Q: The target is a tail assembly protein: MTDNNQLIVIQQDMRALHYCSRGVREWFRLHELDYGKFLQEGIPAETLLATGDAMAQAVVEVARGRIK

The starting binder is an antibody Fv: VH: QVQLLESGGKLVKPGGSLRLSCAASGFNISDDDMIWIRQAPGKGLEWISYINPIGSLKIYADSLMGRFTISRDNAKNSLYLQMNSLRTEDTAVYYCARENPTVRKEGRVVDVLDHWGQGTLVTVSS VL: DIVMTQSPLSLPVTPGEPASISCRSSQSVPEFFGFTYLEWYLQKPGQSPQLLIYLVSNRASGVPDRFSGSGSGTDFTLKISRVEAEDAGVYYCMQVLDDKYTFGGGTKVEIK

Modelled complex:
Amino acid sequence: MTDNNQLIVIQQDMRALHYCSRGVREWFRLHELDYGKFLQEGIPAETLLATGDAMAQAVVEVARGRIK
Amino acid sequence: QVQLLESGGKLVKPGGSLRLSCAASGFNISDDDMIWIRQAPGKGLEWISYINPIGSLKIYADSLMGRFTISRDNAKNSLYLQMNSLRTEDTAVYYCARENPTVRKEGRVVDVLDHWGQGTLVTVSS
Amino acid sequence: DIVMTQSPLSLPVTPGEPASISCRSSQSVPEFFGFTYLEWYLQKPGQSPQLLIYLVSNRASGVPDRFSGSGSGTDFTLKISRVEAEDAGVYYCMQVLDDKYTFGGGTKVEIK
Repeated sequence: MTDNNQLIVIQQDMRALHYCSRGVREWFRLHELDYGKFLQEGIPAETLLATGDAMAQAVVEVARGRIK
Repeated sequence: QVQLLESGGKLVKPGGSLRLSCAASGFNISDDDMIWIRQAPGKGLEWISYINPIGSLKIYADSLMGRFTISRDNAKNSLYLQMNSLRTEDTAVYYCARENPTVRKEGRVVDVLDHWGQGTLVTVSS
Repeated sequence: DIVMTQSPLSLPVTPGEPASISCRSSQSVPEFFGFTYLEWYLQKPGQSPQLLIYLVSNRASGVPDRFSGSGSGTDFTLKISRVEAEDAGVYYCMQVLDDKYTFGGGTKVEIK
């Protein structure tokens, strides 16, 4: 089974869900996540899932499909 | 003072190429989304292109059909638009604009197009 | 392709009277993370556009409270409660979807 801690979510995964960059950047601010670092390196799926937000769950599922 | 200044607009023949520049002062563009918007004489505003802070995401209006390329040089605090295969319908004033955070009444931060340049005129004519 | 249709195209107004400008989107303007990215801009004669309203109803810094925005779905409205001479210009609505920006066709407000 794939470990969520090793899955990296990237901007492409957000784009697949048609999320606006304004909304994603604001969502990162709201959850005290580093948007600039996300753009450069991506973000671990577990970090996103720890927010408990439905947006995080959706984008992690997209990232899982990309890695298959 | 925050300023954006476009330059490079001039008369160009159809089929030609032209590079526009947008120089920022009073702030560092490295944190901002940047966009190009144009306005044909006597017409409305038309969005052209978007670029994220690091240049890893670039989006274009479908009407451009791949003829334009947005780029940025954060070290020079500048935004660029390379225009190729120019047509008469590309005649317009070209504006650059930044997306920058503003604070809502409830203290929440959102991005808006808060500053636009003065524009530079591109004329495409035989 | 999204189309933003404004009405009226031209709006002559006597100073002190109210004005109302409509903006209709060809598709419902979605919410992202609780935000509806619908904005209004004013381009005064000879000037670059300036932001008036963001997120449907929030006034930008320095915008007088005579300007108000409202709407949802496909229908949005900008109102000016008492038009003043400096309000002359072309008003544009704009939406952002998937990092694409779509402007309405504009409404020219003339002060009689």

How does it sit?

A: Binder residues carry H: or L: for heavy or light chain and are numbered sequentially along each; target residues have no prefix. H:D33, H:E99, H:D111 and L:E39 form salt bridges with the helical arginines R22, R25 and R29, while L:D98 and L:D99 pair with R15. CDR-L1 aromatics cover the patch around Y19, G23, W27 and M55, and CDR-H2 meets Q11 and L39. All structures and outcomes here are computed predictions, not measurements.

Q: H:I54 rests against L39 and Q40, L:F32 against Y19 and C20, and L:F33 against Y19, G23, V24, W27 and M55. After H:I54G + L:F32W + L:F33N, does binding go down?

A: Yes, predicted binding goes down. Tryptophan reaches Y19, G23 and M55, but glycine loses contact and asparagine keeps only M55. Lost hydrophobic packing is the likely cost.

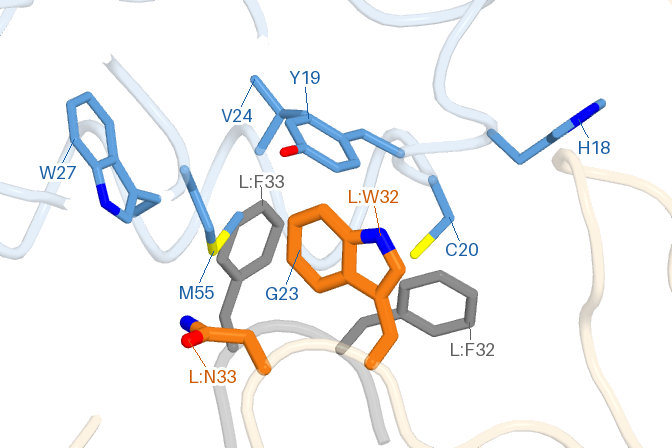
L:F32W + L:F33N near Y19, W27 and M55, with old side chains gray, new ones orange and target residues blue. Dashes in these pictures mark polar contacts in a single prediction; a bond that most other predictions lack is treated as absent in the text.

Q: L:Y37 lies against R22 and G23, hydrogen-bonding to the G23 backbone. Evaluate L:Y37F: better, worse or equivalent?

A: A better predicted binder, so it becomes the reference, the design that further mutations build on. Phenylalanine contacts C20 and R22, and L:F32 gains G23, V24 and M55. Removing the hydroxyl may let the loop settle more favorably.

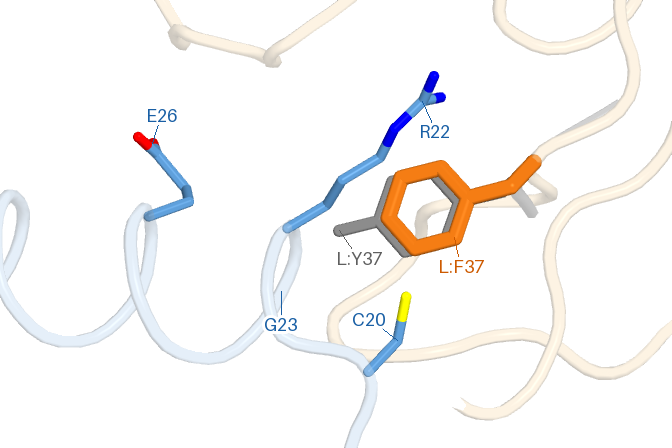
L:Y37F beside C20, R22 and G23.

Q: H:D33 pairs with R25, and H:I59 grazes R15. Can H:D33I + H:I59S be regarded as beneficial?

A: No, it is predicted to be strongly detrimental. Isoleucine only brushes S21 and R25, and serine makes no lasting contact. The missing salt bridge is a plausible cause, though this trial does not isolate it.

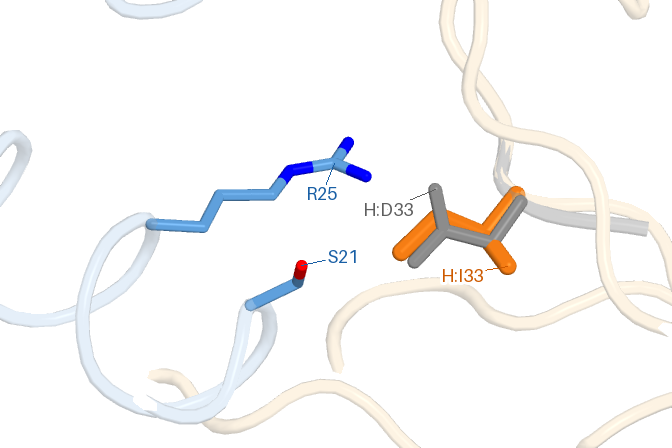
H:D33I beside S21 and R25.

Q: H:S56 skims Q11, and L:E39 pairs with R22. Is H:S56R + L:E39Q worth it?

A: Probably not; binding is predicted to fall sharply. Arginine hydrogen-bonds to the Q40 backbone, but glutamine releases R22, the binder shifts, and H:D33 loses its bridge to R25. The new bond apparently cannot replace those charge pairs.

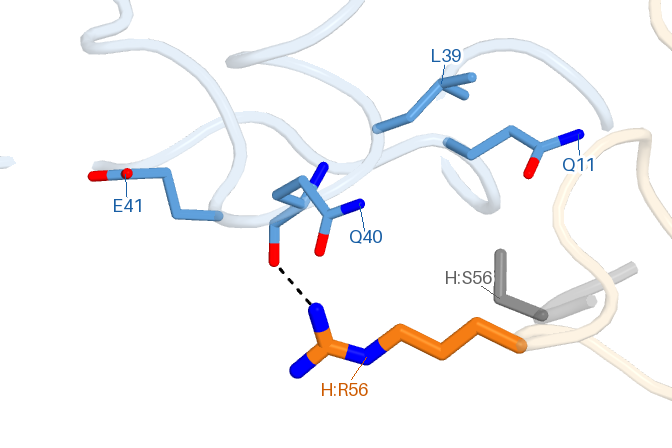
H:S56R near Q11 and Q40.

Q: L:F35 leans on E26. Characterize the outcome of L:F35Y.

A: Severely impaired predicted binding. The variant cannot be placed reliably, so no contacts explain why a hydroxyl costs so much.

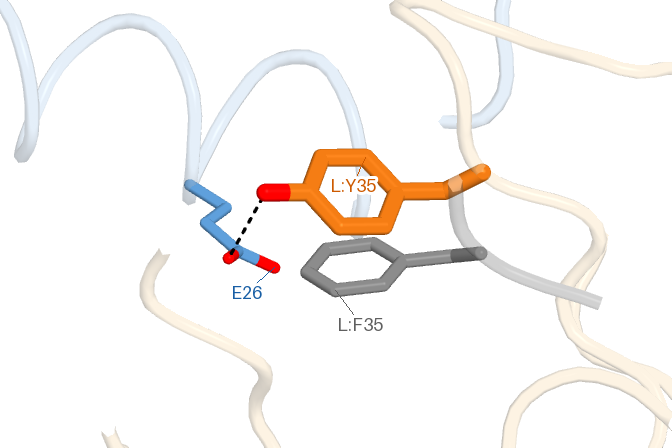
L:F35Y beside E26.

Q: H:I59 grazes R15 and H:P101 grazes R29. H:D111 bridges R25 and R29, and its backbone bonds to R22. After H:I59M + H:P101L + H:D111A, does binding drop?

A: No, it is predicted to stay about level, and the reference stands. Methionine still grazes R15, leucine covers R25, E26 and R29, and alanine makes backbone bonds to R22 and E26. That packing, with a new bridge from H:D32 to R25, may offset the lost charge.

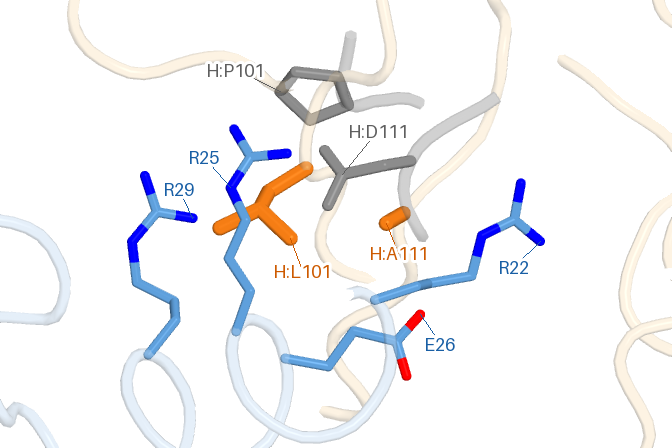
H:D111A + H:P101L among R22, R25, E26 and R29.

Q: H:P101 has only that light touch on R29. Is H:P101E better, worse or equivalent?

A: Worse, by prediction, although glutamate forms a salt bridge with R29. The contacts do not explain the loss.

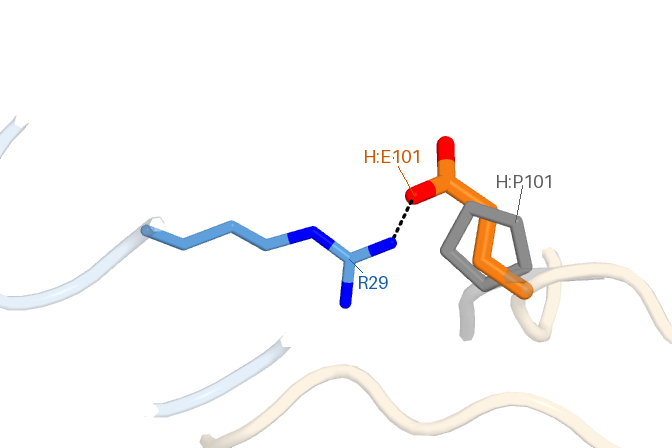
H:P101E beside R29.

Q: L:D98 pairs with R15 and hydrogen-bonds to it and H18. Can L:D98N be considered beneficial?

A: No, it is expected to be highly detrimental. No dependable binding arrangement emerges. Asparagine is similar in size but neutral, suggesting that this reference relies on the charge.

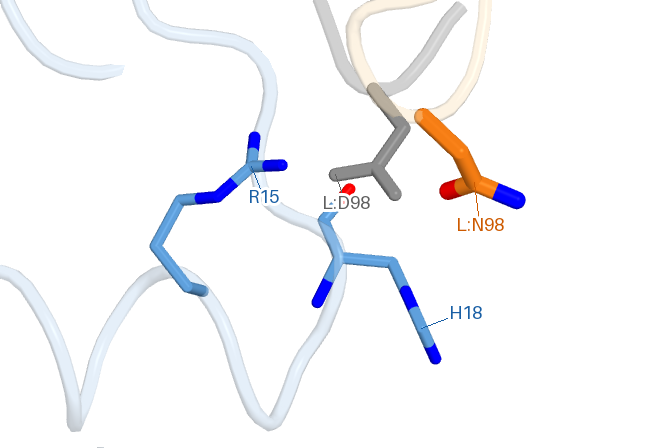
L:D98N overlaid on the reference pose, near R15 and H18.

Q: H:V109 contacts E26 and R29, H:L113 brushes R22, and L:F33 covers G23, W27 and M55. Is H:V109Y + H:L113D + L:F33H worth making?

A: Probably not; weaker binding is predicted. Histidine keeps W27 and hydrogen-bonds to D53, but neither new heavy-chain residue holds the target, and H:D111 loses its R25 bridge. Either loop could be responsible.

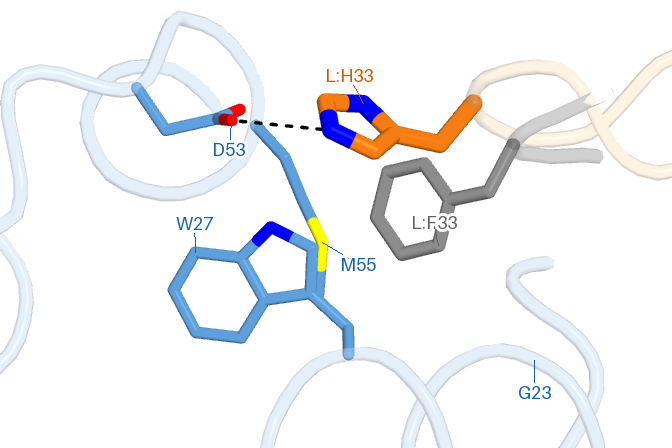
L:F33H near W27, D53 and M55.

Q: H:L57 lies along Q11 and R15, and L:F32 covers Y19, G23, V24 and M55. Characterize H:L57F + L:F32L.

A: Greatly impaired binding is predicted. Phenylalanine keeps only R15, leucine merely skims C20, and L:F33 loses W27. Thinner packing at both sites probably contributes.

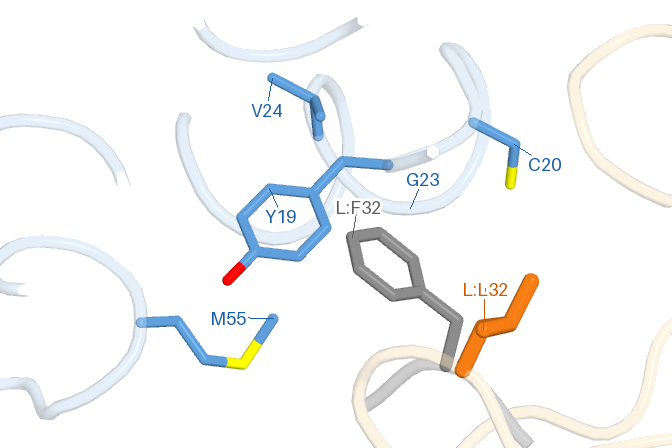
L:F32L near Y19, C20 and M55.

Q: H:V109 sits against R29, with a backbone bond to E26. Does binding fall after H:V109W?

A: Yes, predicted binding falls steeply, and the placement becomes uncertain. Tryptophan may be too bulky beside this helix, which would also fit tyrosine losing contact here.

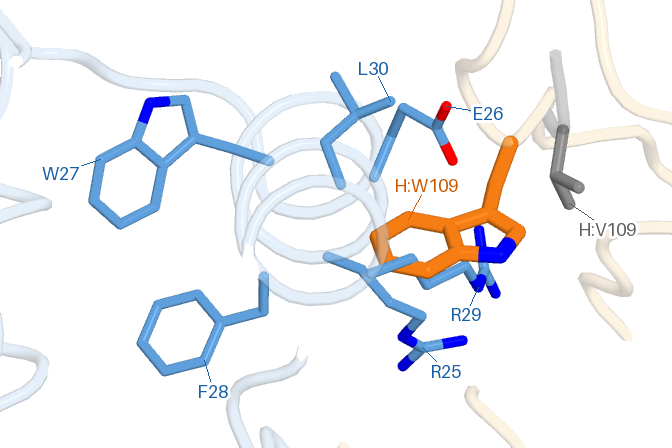
H:V109W overlaid on the reference pose, near E26 and R29.

Q: H:L57 contacts Q11 and R15, and L:V96 brushes C20 and R22. Evaluate H:L57N + L:V96N.

A: A worse predicted binder. H:N57 keeps both partners and adds a hydrogen bond to R15, and L:N96 meets R22, while H:I54 loses Q40. Burying polar amides may cost more than their contacts return.

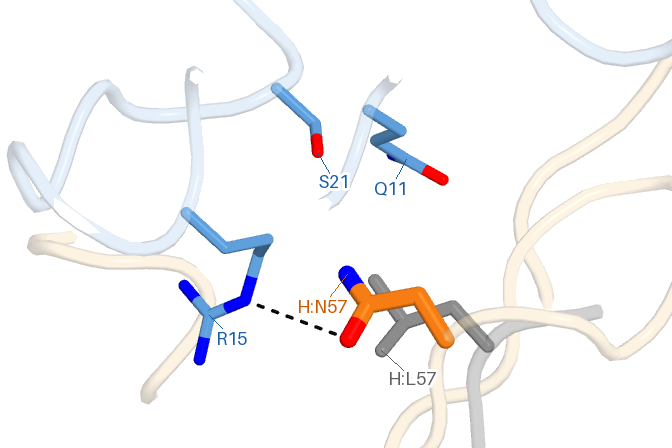
H:L57N beside Q11 and R15.

Q: L:E31 has no stable contact, while L:F32 covers Y19, G23, V24 and M55. Can L:E31D + L:F32N be regarded as beneficial?

A: Yes, a benefit is predicted, and this becomes the reference. Aspartate brushes C20 and G23, asparagine keeps Y19 and M55, and L:F33 gains Y19. Smaller neighbors may help that ring settle, provided the hold on Y19 and M55 survives, as it does not with leucine. Neither mutation is isolated.

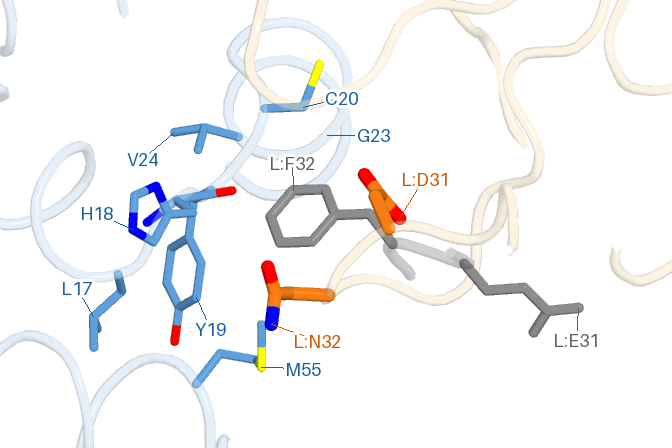
L:E31D + L:F32N near Y19, C20, G23 and M55.

Q: L:D99 pairs with R15, rests against C20 and S21, and hydrogen-bonds to both the backbone and side chain of S21. Is L:D99L worth it?

A: Probably not; a large loss of binding is predicted, and the complex has no trustworthy arrangement. Leucine's side chain can supply neither the charge nor the hydrogen bonds, so the mutation probably removes a polar anchor.

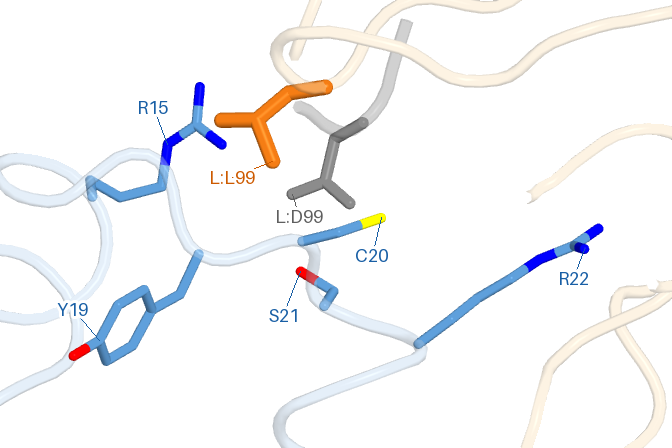
L:D99L overlaid on the reference pose, near R15, C20 and S21.

Q: H:E99 pairs with R22; H:D114 and L:L97 make no persistent contact. Characterize the outcome of H:E99W + H:D114E + L:L97R.

A: Improved binding is predicted, and all three join the reference. Tryptophan lies against R22, H:E114 stays clear, and L:R97 grazes C20. R22 loses L:E39 but pairs with H:D33 and H:D111. An aromatic face with nearby acids plausibly suits arginine, though the credit belongs to the set.

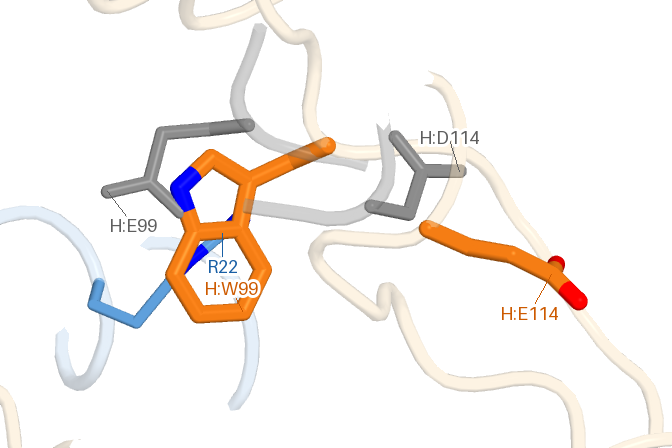
H:E99W + H:D114E with R22.

Q: L:N32 sits against Y19 and M55, and L:D98 now only skims R15, H18 and C20. After L:N32D + L:D98T, does binding go down?

A: No, predicted binding stays about level, and the reference is unchanged. Aspartate keeps Y19 and M55, and threonine brushes H18 and C20. L:D98 no longer forms its R15 salt bridge in this reference, which may explain why removing the charge is tolerated here, unlike in the L:D98N trial.

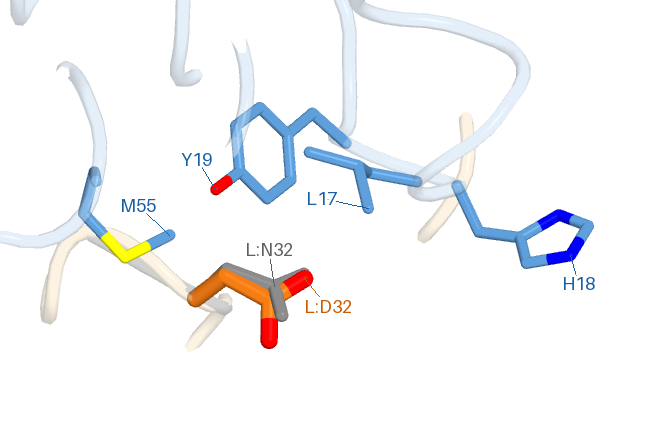
L:N32D beside Y19 and M55.

Q: H:I54 rests on L39, L:D31 grazes G23, and L:F37 lies against R22, G23 and E26. Evaluate H:I54Y + L:D31G + L:F37W.

A: A worse predicted binder. Tyrosine spreads over G36, L39 and Q40, but glycine loses contact, tryptophan keeps only R22 and E26, and L:F35 comes away from G23 and W27. The larger ring or the more flexible glycine may unsettle CDR-L1.

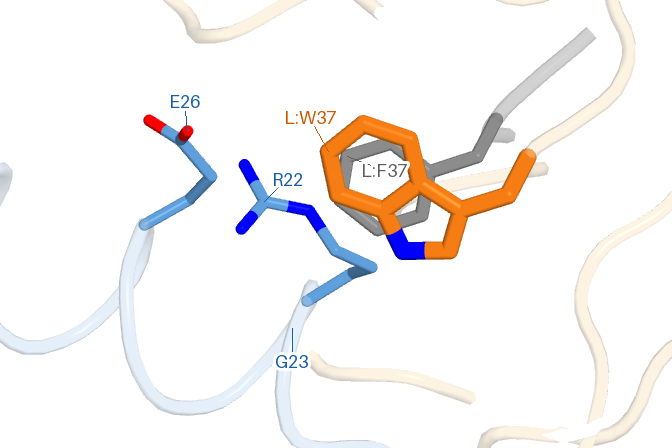
L:F37W beside R22, G23 and E26.

Q: Which design comes out best?

A: The one carrying H:E99W + H:D114E + L:E31D + L:F32N + L:Y37F + L:L97R. It is predicted to bind far better than the starting design, with a confidently modelled interface. Its sequence is: VH: QVQLLESGGKLVKPGGSLRLSCAASGFNISDDDMIWIRQAPGKGLEWISYINPIGSLKIYADSLMGRFTISRDNAKNSLYLQMNSLRTEDTAVYYCARWNPTVRKEGRVVDVLEHWGQGTLVTVSS VL: DIVMTQSPLSLPVTPGEPASISCRSSQSVPDNFGFTFLEWYLQKPGQSPQLLIYLVSNRASGVPDRFSGSGSGTDFTLKISRVEAEDAGVYYCMQVRDDKYTFGGGTKVEIK

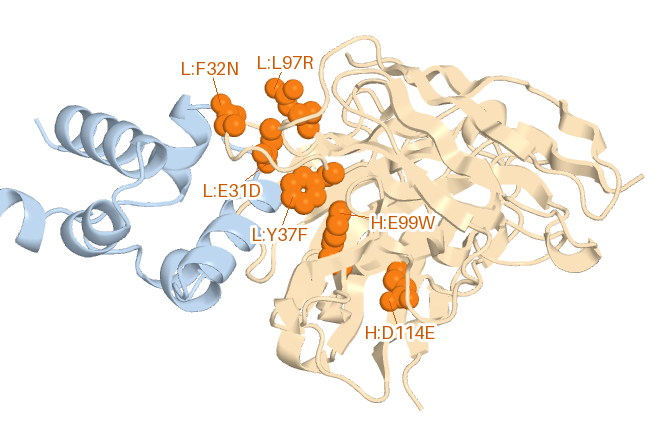
The final complex, with the target pale blue, the binder pale orange and the mutated side chains as orange spheres.

Q: What does this target want from a binder?

A: The predictions favor well-placed acids facing its arginines: H:D33 at R22 and R25, and L:D99 at R15, where it also hydrogen-bonds to S21. H:D111 reaches R22, R25 and R29, though its charge seems replaceable when other contacts compensate. R22 also accepts the aromatic H:W99 alongside those acids.

Across Y19, G23, E26, W27 and M55, they favor the plain phenyl rings of L:F33, L:F35 and L:F37, with room for a small polar neighbor such as L:N32. Medium-sized aliphatic residues complete the interface: H:I54 on L39, H:L57 along Q11 and R15, and H:V109 on R29.

They argue against hydroxyls on L:F35 or L:F37, large aromatics replacing H:V109, and removing an engaged acid with nothing to take its place. An extra salt bridge does not guarantee a predicted gain, as H:P101E shows.